A binder for this target, a DUF3024 domain-containing protein from Vibrio, faces a mixed chemical problem. The site is largely made of loops, where greasy and aromatic side chains lie among charges of both signs and exposed backbone. Covering the greasy parts means also finding partners for the polar groups beside them.

Target sequence: MKLSEIERHQIIKLATEACCSRNHNVSVDLGKAEFELSDTGVEFYRTCFKLDSKQADHRCLVAKILVRQNAWTLLVAHRDQYDMFEGWHTHPSIDSLGTQLHQLIKEVESDPQGLIW

The starting design is a helical minibinder of 70 residues: SIRRRLVRFYLRLHVFWNRPKKALQKRLYQLYRENRPRDRGLIARLLAQYRYAKYLADRYRDLAEYYAQN

Predicted structure:
Amino acid sequence: MKLSEIERHQIIKLATEACCSRNHNVSVDLGKAEFELSDTGVEFYRTCFKLDSKQADHRCLVAKILVRQNAWTLLVAHRDQYDMFEGWHTHPSIDSLGTQLHQLIKEVESDPQGLIW
Amino acid sequence: SIRRRLVRFYLRLHVFWNRPKKALQKRLYQLYRENRPRDRGLIARLLAQYRYAKYLADRYRDLAEYYAQN
């Protein structure tokens, strides 16, 4: 199921505000919050820089929000001990978070359970 | 081979330093979420420790990748 133009604009607005808020409040030494649109939603990244460089070293997928079965859902990235991507797991509090895009992006922004970033 | 042994050696060093890096990151994120003015000195000290662990973890990852390719 593909995003509408209205959904794309809504995602860009909300994800931009969320990433800007995190990058203002949390040291970029821990990684810069970024996002990219996909056909079905949005993917969030932590962009890691080498400490003495302005160039990005690598990017780590941390979360994605997508339309699944006519509802928005939030998935959290799992990584192994070598920081290699292993797969997606549904956010454990998804039932209490609701299915609306703004609620899920707020969860990504604040990460109150420390499960995403 | 010697090359394969070096890859395993540097990966073990990467994992060794990546653990304290991740622990410091988790603690730093929690302090940022709490956002208490009295924690600013603690945050600065933990950031310095995080930078040290990150430097070593990143360097040993780069060394492992170098020997895996050559």

Every structure and outcome here is a computational prediction, and none comes from an experiment. Each candidate is compared with the baseline, the best design up to that point. Target residues are always identified as the target's, and all others belong to the binder.

## Candidate 1

Q: Tyr29 packs against the target's Val26, Leu30 and Trp117 and hydrogen-bonds to that leucine's backbone. Tyr50 also touches the leucine and bonds to the backbone of target Asp29. What follows from Tyr29 to Phe with Tyr50 to Lys?

A: The candidate ranks far worse, with no reliable bound structure. Both phenolic hydroxyls are gone, along with the ring at position 50, but their separate costs are unknown.

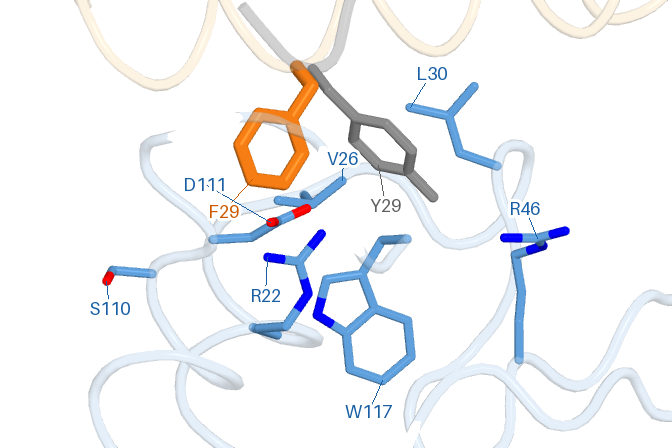
Tyr29 to Phe, overlaid on the earlier pose near target Val26, Leu30 and Trp117, with the old side chain gray, the new one orange and target residues blue. Dashes in these pictures mark polar contacts in a single prediction; only those that persist from model to model count as bonds in the text.

## Candidate 2

Q: Leu11 rests on target Tyr82, while Lys54 bonds to the backbone of target Phe49 and lies against target Leu51. How do Leu11 to Asp and Lys54 to Glu fare?

A: The predicted effect is strongly negative, and the binder's placement becomes uncertain. Aspartate is a poor substitute for greasy packing, and glutamate cannot donate a hydrogen bond as lysine does. Either could be responsible.

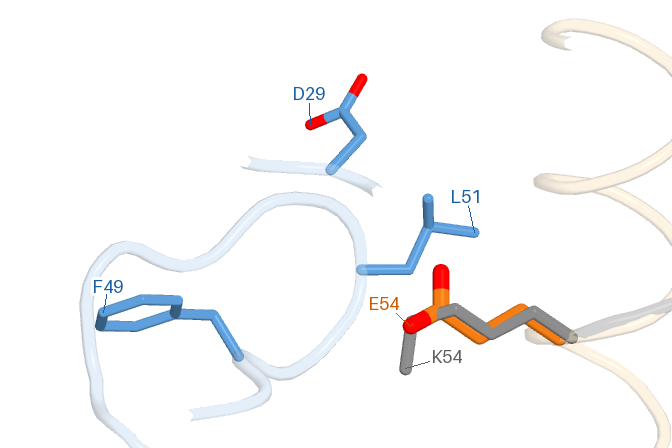
Lys54 to Glu, with target Asp29, Phe49 and Leu51.

## Candidate 3

Q: Val15 touches the target's Gln81 and Tyr82, and Gln25 both packs on target Leu30 and bonds to its backbone. What about Val15 to Ser with Gln25 to Leu?

A: The pair is predicted to be harmless but brings no gain, so the baseline stays. Ser15 has no lasting contact, while Leu25 keeps the packing without the hydrogen bond. Neither original side chain appears indispensable.

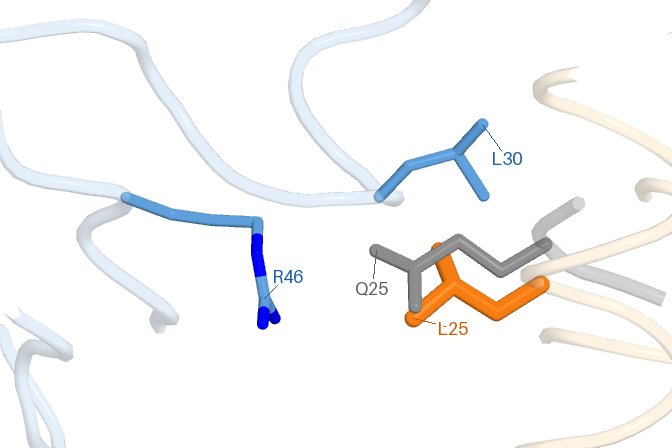
Gln25 to Leu, with target Leu30 and Arg46.

## Candidate 4

Q: Tyr50 engages the target's Asp29 backbone and Leu30, whereas Tyr55 only grazes target Leu51. What do Tyr50 to Gly and Tyr55 to Ile do?

A: They rank far worse. Ile55 settles against target Leu51, but Gly50 makes no stable contact, and Gln25 loses its backbone bond. Removing the ring at position 50 is the likelier cause, especially as glycine also tends to weaken helices.

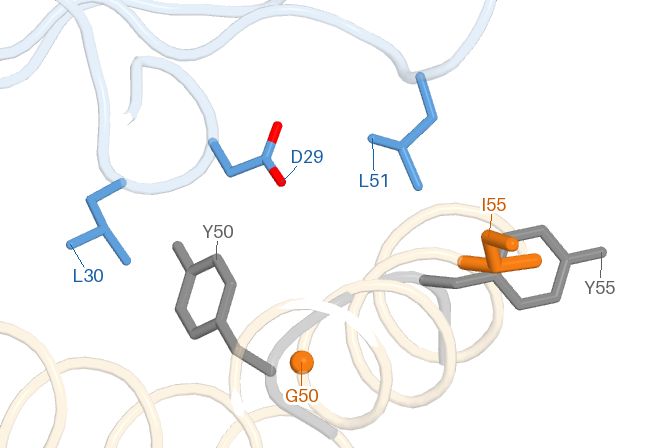
Tyr50 to Gly and Tyr55 to Ile, with target Asp29, Leu30 and Leu51.

## Candidate 5

Q: Tyr29 covers the target's Val26, Leu30 and Trp117. Arg51 forms a salt bridge with target Asp29 and leans on target Leu51. Where do Tyr29 to Ile and Arg51 to Val lead?

A: The mutations are predicted to be very harmful, leaving no trustworthy pose. Valine has neither arginine's reach nor its charge, a plausible cause that this pair alone cannot establish.

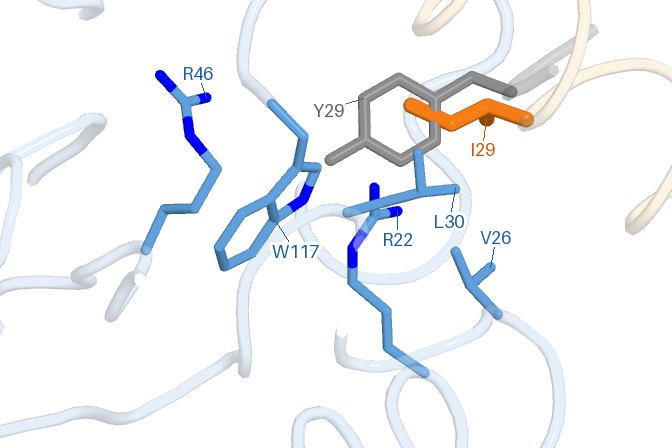
Tyr29 to Ile, with target Val26, Leu30 and Trp117.

## Candidate 6

Q: Tyr29 and Tyr50 both touch target Leu30 and bond to the target's backbone. What is the effect of Tyr29 to Val with Tyr50 to Leu?

A: It is predicted to be sharply negative, and no dependable complex emerges. The replacements are greasy but smaller and cannot form side-chain hydrogen bonds, suggesting that hydrophobicity alone is insufficient for this pair of positions.

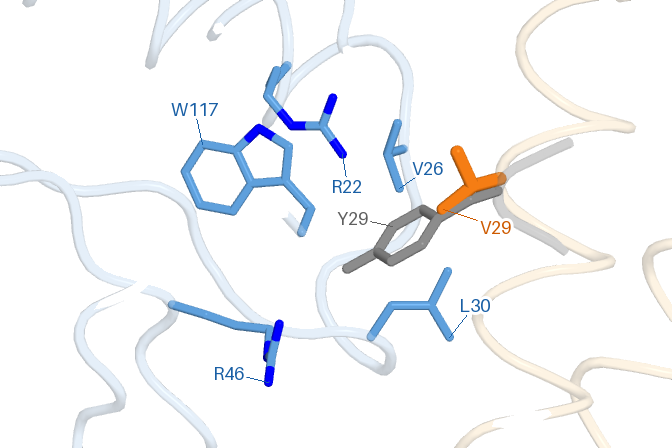
Tyr29 to Val, overlaid on the earlier pose, with target Val26, Leu30 and Trp117.

## Candidate 7

Q: Arg51 pairs with target Asp29, Lys54 bonds to the target's Phe49 backbone, and both touch target Leu51. How does Arg51 to Ser with Lys54 to Tyr compare?

A: It ranks worse. Ser51 hardly reaches target Leu51, and Tyr54 turns to the target's Cys48 and Asp57. Tyr50 loses its backbone bond and Arg61 its salt bridge with target Asp57. The new contacts apparently fail to repay these losses.

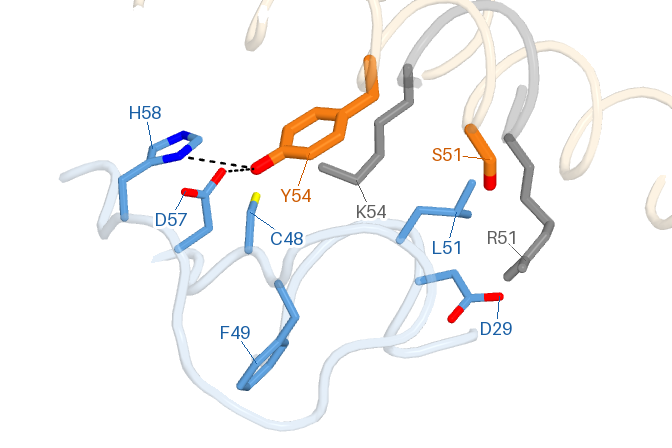
Lys54 to Tyr and Arg51 to Ser, with target Asp29, Cys48, Phe49, Leu51 and Asp57.

## Candidate 8

Q: Leu11 contacts target Tyr82, and Arg51 offers a positive charge to target Asp29. What happens with Leu11 to Ala and Arg51 to Glu?

A: The ranking falls a long way. Ala11 still touches target Tyr82, but Glu51 puts a negative charge beside target Asp29. Tyr50's backbone bond and Lys54's packing disappear, although Tyr55 gains contact with target Leu51. Charge repulsion is the most natural explanation.

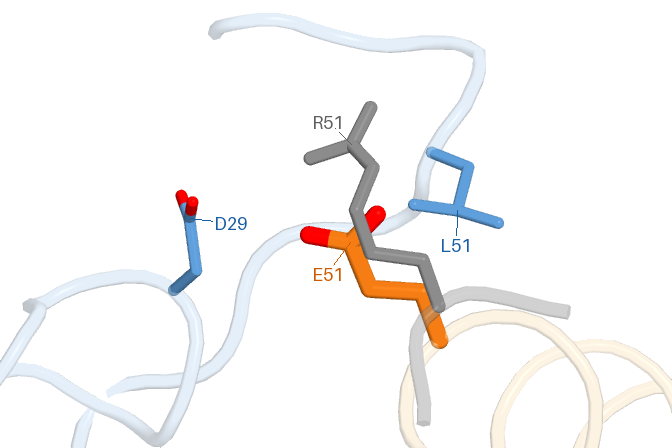
Arg51 to Glu, with target Asp29 and Leu51.

## Candidate 9

Q: Leu47 sits against target Ser27, and Asp62 forms a salt bridge with target Lys50. What comes of Leu47 to Tyr and Asp62 to Tyr?

A: The predicted effect is strongly negative. Tyr47 packs on and bonds to target Asp29, while Arg51 switches from that residue to target Asp52. Tyr62 finds no partner, Arg61 loses its salt bridge, and Arg33 stops packing on target Pro112. The bulkier residue at 47 may disturb the fit, though the mutations are not tested apart.

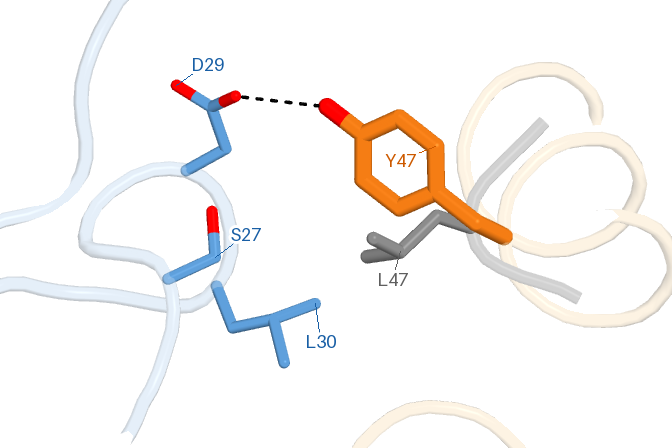
Leu47 to Tyr, with target Ser27, Asp29 and Leu30.

## Candidate 10

Q: Lys21 just brushes target Asp83, and Asp62 pairs with target Lys50. How do Lys21 to Tyr and Asp62 to Glu turn out?

A: They rank far worse, with no convincing binding pose. The contacts do not explain this, since Lys21 is peripheral and glutamate preserves the charge at 62.

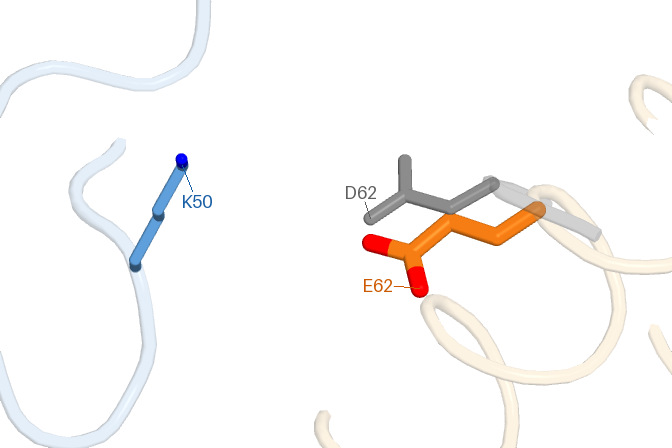
Asp62 to Glu, with target Lys50.

## Candidate 11

Q: Tyr29 spans the target's Val26, Leu30 and Trp117, while Arg33 bonds to the backbone of target Asp111 and touches target Pro112. What about Tyr29 to Ile with Arg33 to Ile?

A: The ranking hardly moves, and the baseline is kept. Both isoleucines pack on target Val26. Lys26 gains a bond to the target's Gly114 backbone, Tyr55 meets target Leu51, Arg51 trades target Asp29 for Asp52, and Asp62 loses its salt bridge. Tyr29 is therefore replaceable in this setting, which points suspicion at its partner mutations in candidates 1, 5 and 6.

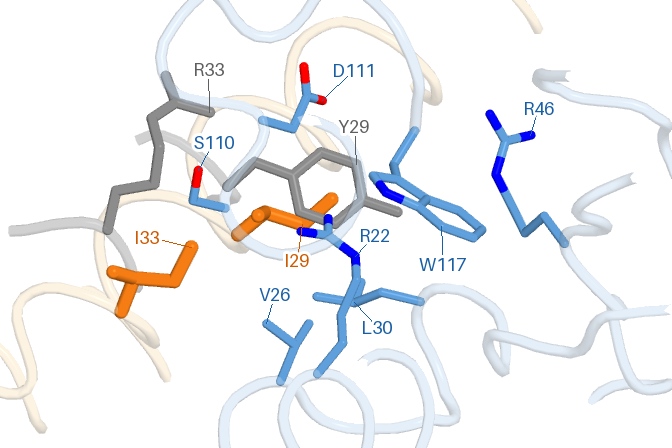
Tyr29 to Ile and Arg33 to Ile, with target Val26, Leu30, Asp111 and Trp117.

## Candidate 12

Q: Tyr32 lies over the target's Val26 and Leu30. Arg61 pairs with target Asp57, close to the like-charged target Lys50. What results from Tyr32 to His and Arg61 to Pro?

A: This is predicted to be very harmful, and the pose becomes unreliable. Proline may break the second helix, and the smaller, more polar histidine may cover the greasy patch poorly.

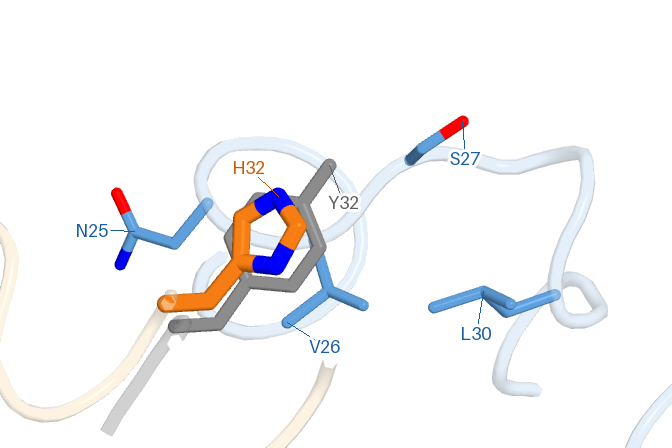
Tyr32 to His, overlaid on the earlier pose, with target Asn25, Val26, Ser27 and Leu30.

## Candidate 13

Q: Lys22 makes a salt bridge with target Asp83, and Gly41 has no regular contact with the target. How do Lys22 to Met and Gly41 to Ala fare?

A: The candidate ranks better and becomes the baseline, carrying both mutations forward. Met22 packs against target Asp83, while Ala41 stays off the interface. Alanine may steady the second helix, but the contacts do not show where the gain comes from.

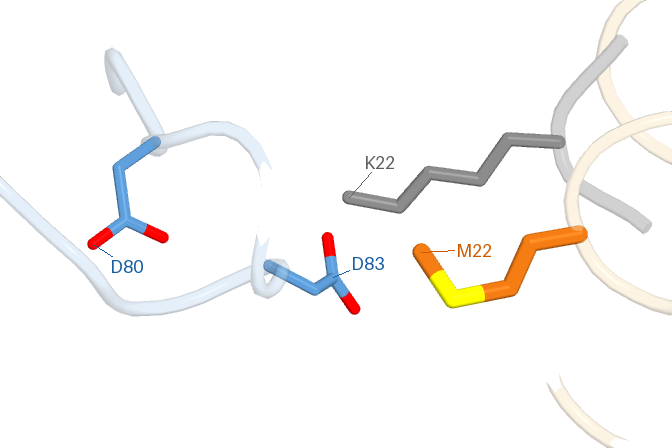
Lys22 to Met, with target Asp80 and Asp83.

## Candidate 14

Q: Met22 now rests on target Asp83, and Leu28 on target Leu30. What do Met22 to Arg and Leu28 to Ile change?

A: The predicted effect is neutral, so neither is kept. Ile28 preserves the packing, and Arg22 forms a salt bridge with target Asp83 but also approaches target Arg46. Attraction and repulsion may cancel. Tyr32 and Arg33 gain backbone bonds without lifting the ranking.

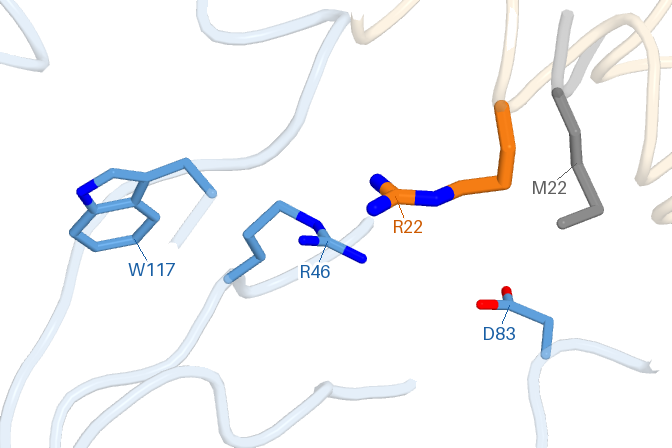
Met22 to Arg, with target Arg46, Asp83 and Trp117.

## Candidate 15

Q: His14 has no consistent target contact, while Gln25 touches target Leu30 and bonds to its backbone. Where do His14 to Phe and Gln25 to Arg lead?

A: They are predicted to be helpful, and both enter the baseline. Phe14 packs on the target's Tyr82 and Asp83. Arg25 lies against the target's Leu30 and Arg46, despite the latter's like charge. Val15 gains packing and Arg61 pairs with target Asp83, while Met22, Arg33 and Leu47 give up some packing. Broader coverage around target Tyr82 is a plausible reason, though neither mutation can claim sole credit.

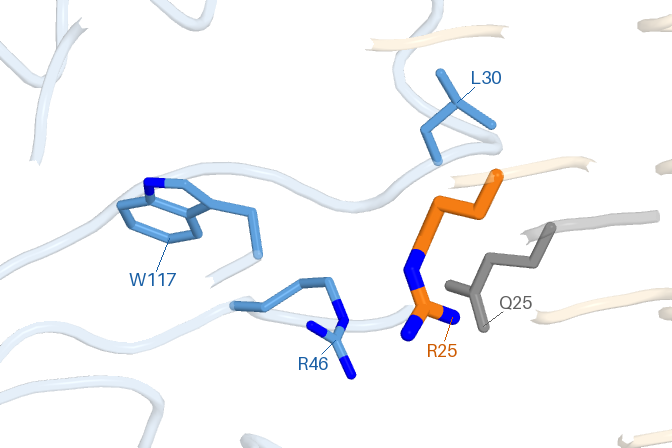
Gln25 to Arg, with target Leu30, Arg46 and Trp117.

## Candidate 16

Q: Tyr32 covers the target's Val26 and Leu30, and Arg51 touches target Leu51 while pairing with target Asp29. How do Tyr32 to Ile and Arg51 to Asp compare?

A: The predicted effect is negative. Ile32 only skims the patch, and Asp51 keeps the leucine contact without the salt bridge. Leu47 and Lys54 lose packing, although Arg25 gains a bond to the target's Trp117 backbone. Both replacements probably fall short in reach, and aspartate also has an unsuitable charge.

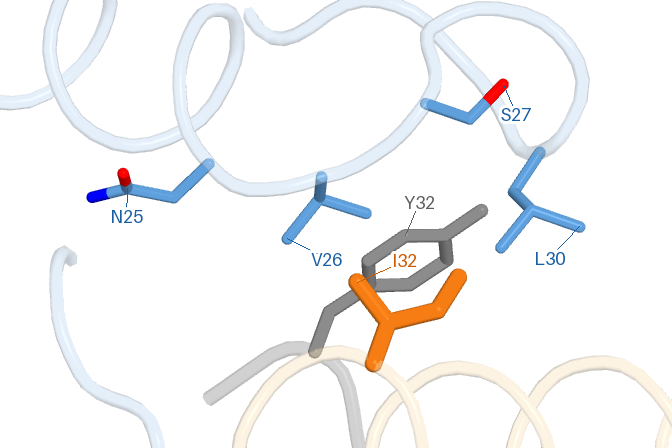
Tyr32 to Ile, with target Asn25, Val26, Ser27 and Leu30.

## Candidate 17

Q: Met22 now makes only slight contact with target Asp83, and Glu65 has no steady partner on the target. What follows from Met22 to Lys with Glu65 to Phe?

A: It ranks about level, leaving the baseline unchanged. Lys22 restores the salt bridge, Asn18 also bonds to target Asp83, and Arg61 moves back to target Asp57. Phe65 stays clear of the target. Position 22 seems to accept either a charged or a neutral long side chain.

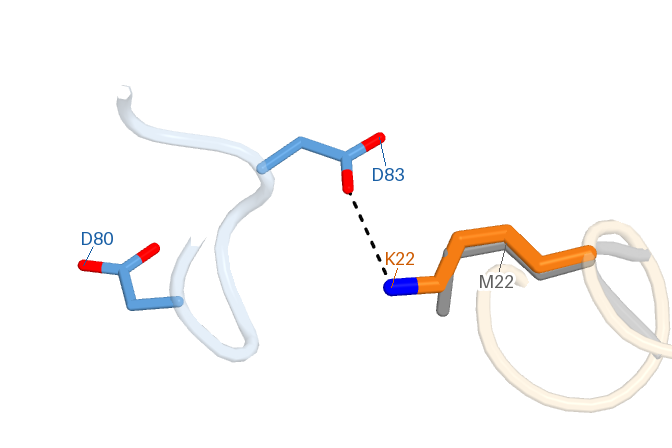
Met22 to Lys, with target Asp80 and Asp83.

## What the predictions favor

The best design overall is candidate 15, which ranks better than the start and has a confidently predicted interface. It carries His14 to Phe, Lys22 to Met, Gln25 to Arg and Gly41 to Ala.

Final sequence: SIRRRLVRFYLRLFVFWNRPKMALRKRLYQLYRENRPRDRALIARLLAQYRYAKYLADRYRDLAEYYAQN

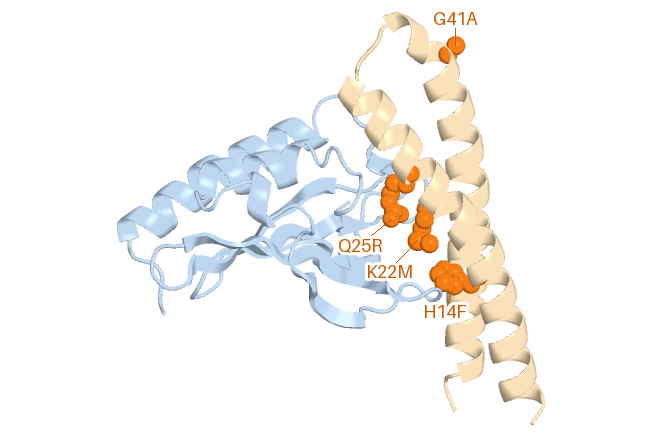
The final complex, with the target pale blue, the binder pale orange and the side chains that differ from the start as orange spheres.

Because mutations come in pairs, the lessons for individual positions are inferences. The predictions favor surrounding the target's Val26 and Leu30 with greasy side chains at 28, 29, 32 and 50. Tyrosine looks especially valuable at 50, where it also bonds to the target's backbone, and is preferred at 32. Isoleucine is tolerated at 28, and at 29 when accompanied by Ile33.

The target's Asp29 and Leu51 appear to want a long, positive side chain at 51, with Lys54 alongside bonding to the target's Phe49 backbone. Phe14 and Val15 extend the interface over target Tyr82, and alanine suits the helix at 41. Positions 22 and 25 accept varied chemistry, so a salt bridge with target Asp83 from position 22 seems optional.

The changes to avoid are acids or short side chains at 51, an acid at 54, loss of the tyrosine at 50, extra bulk at 47 and proline within the second helix. Leu11 and Asp62 are also safest left alone, since every candidate that changes either is predicted to fare much worse.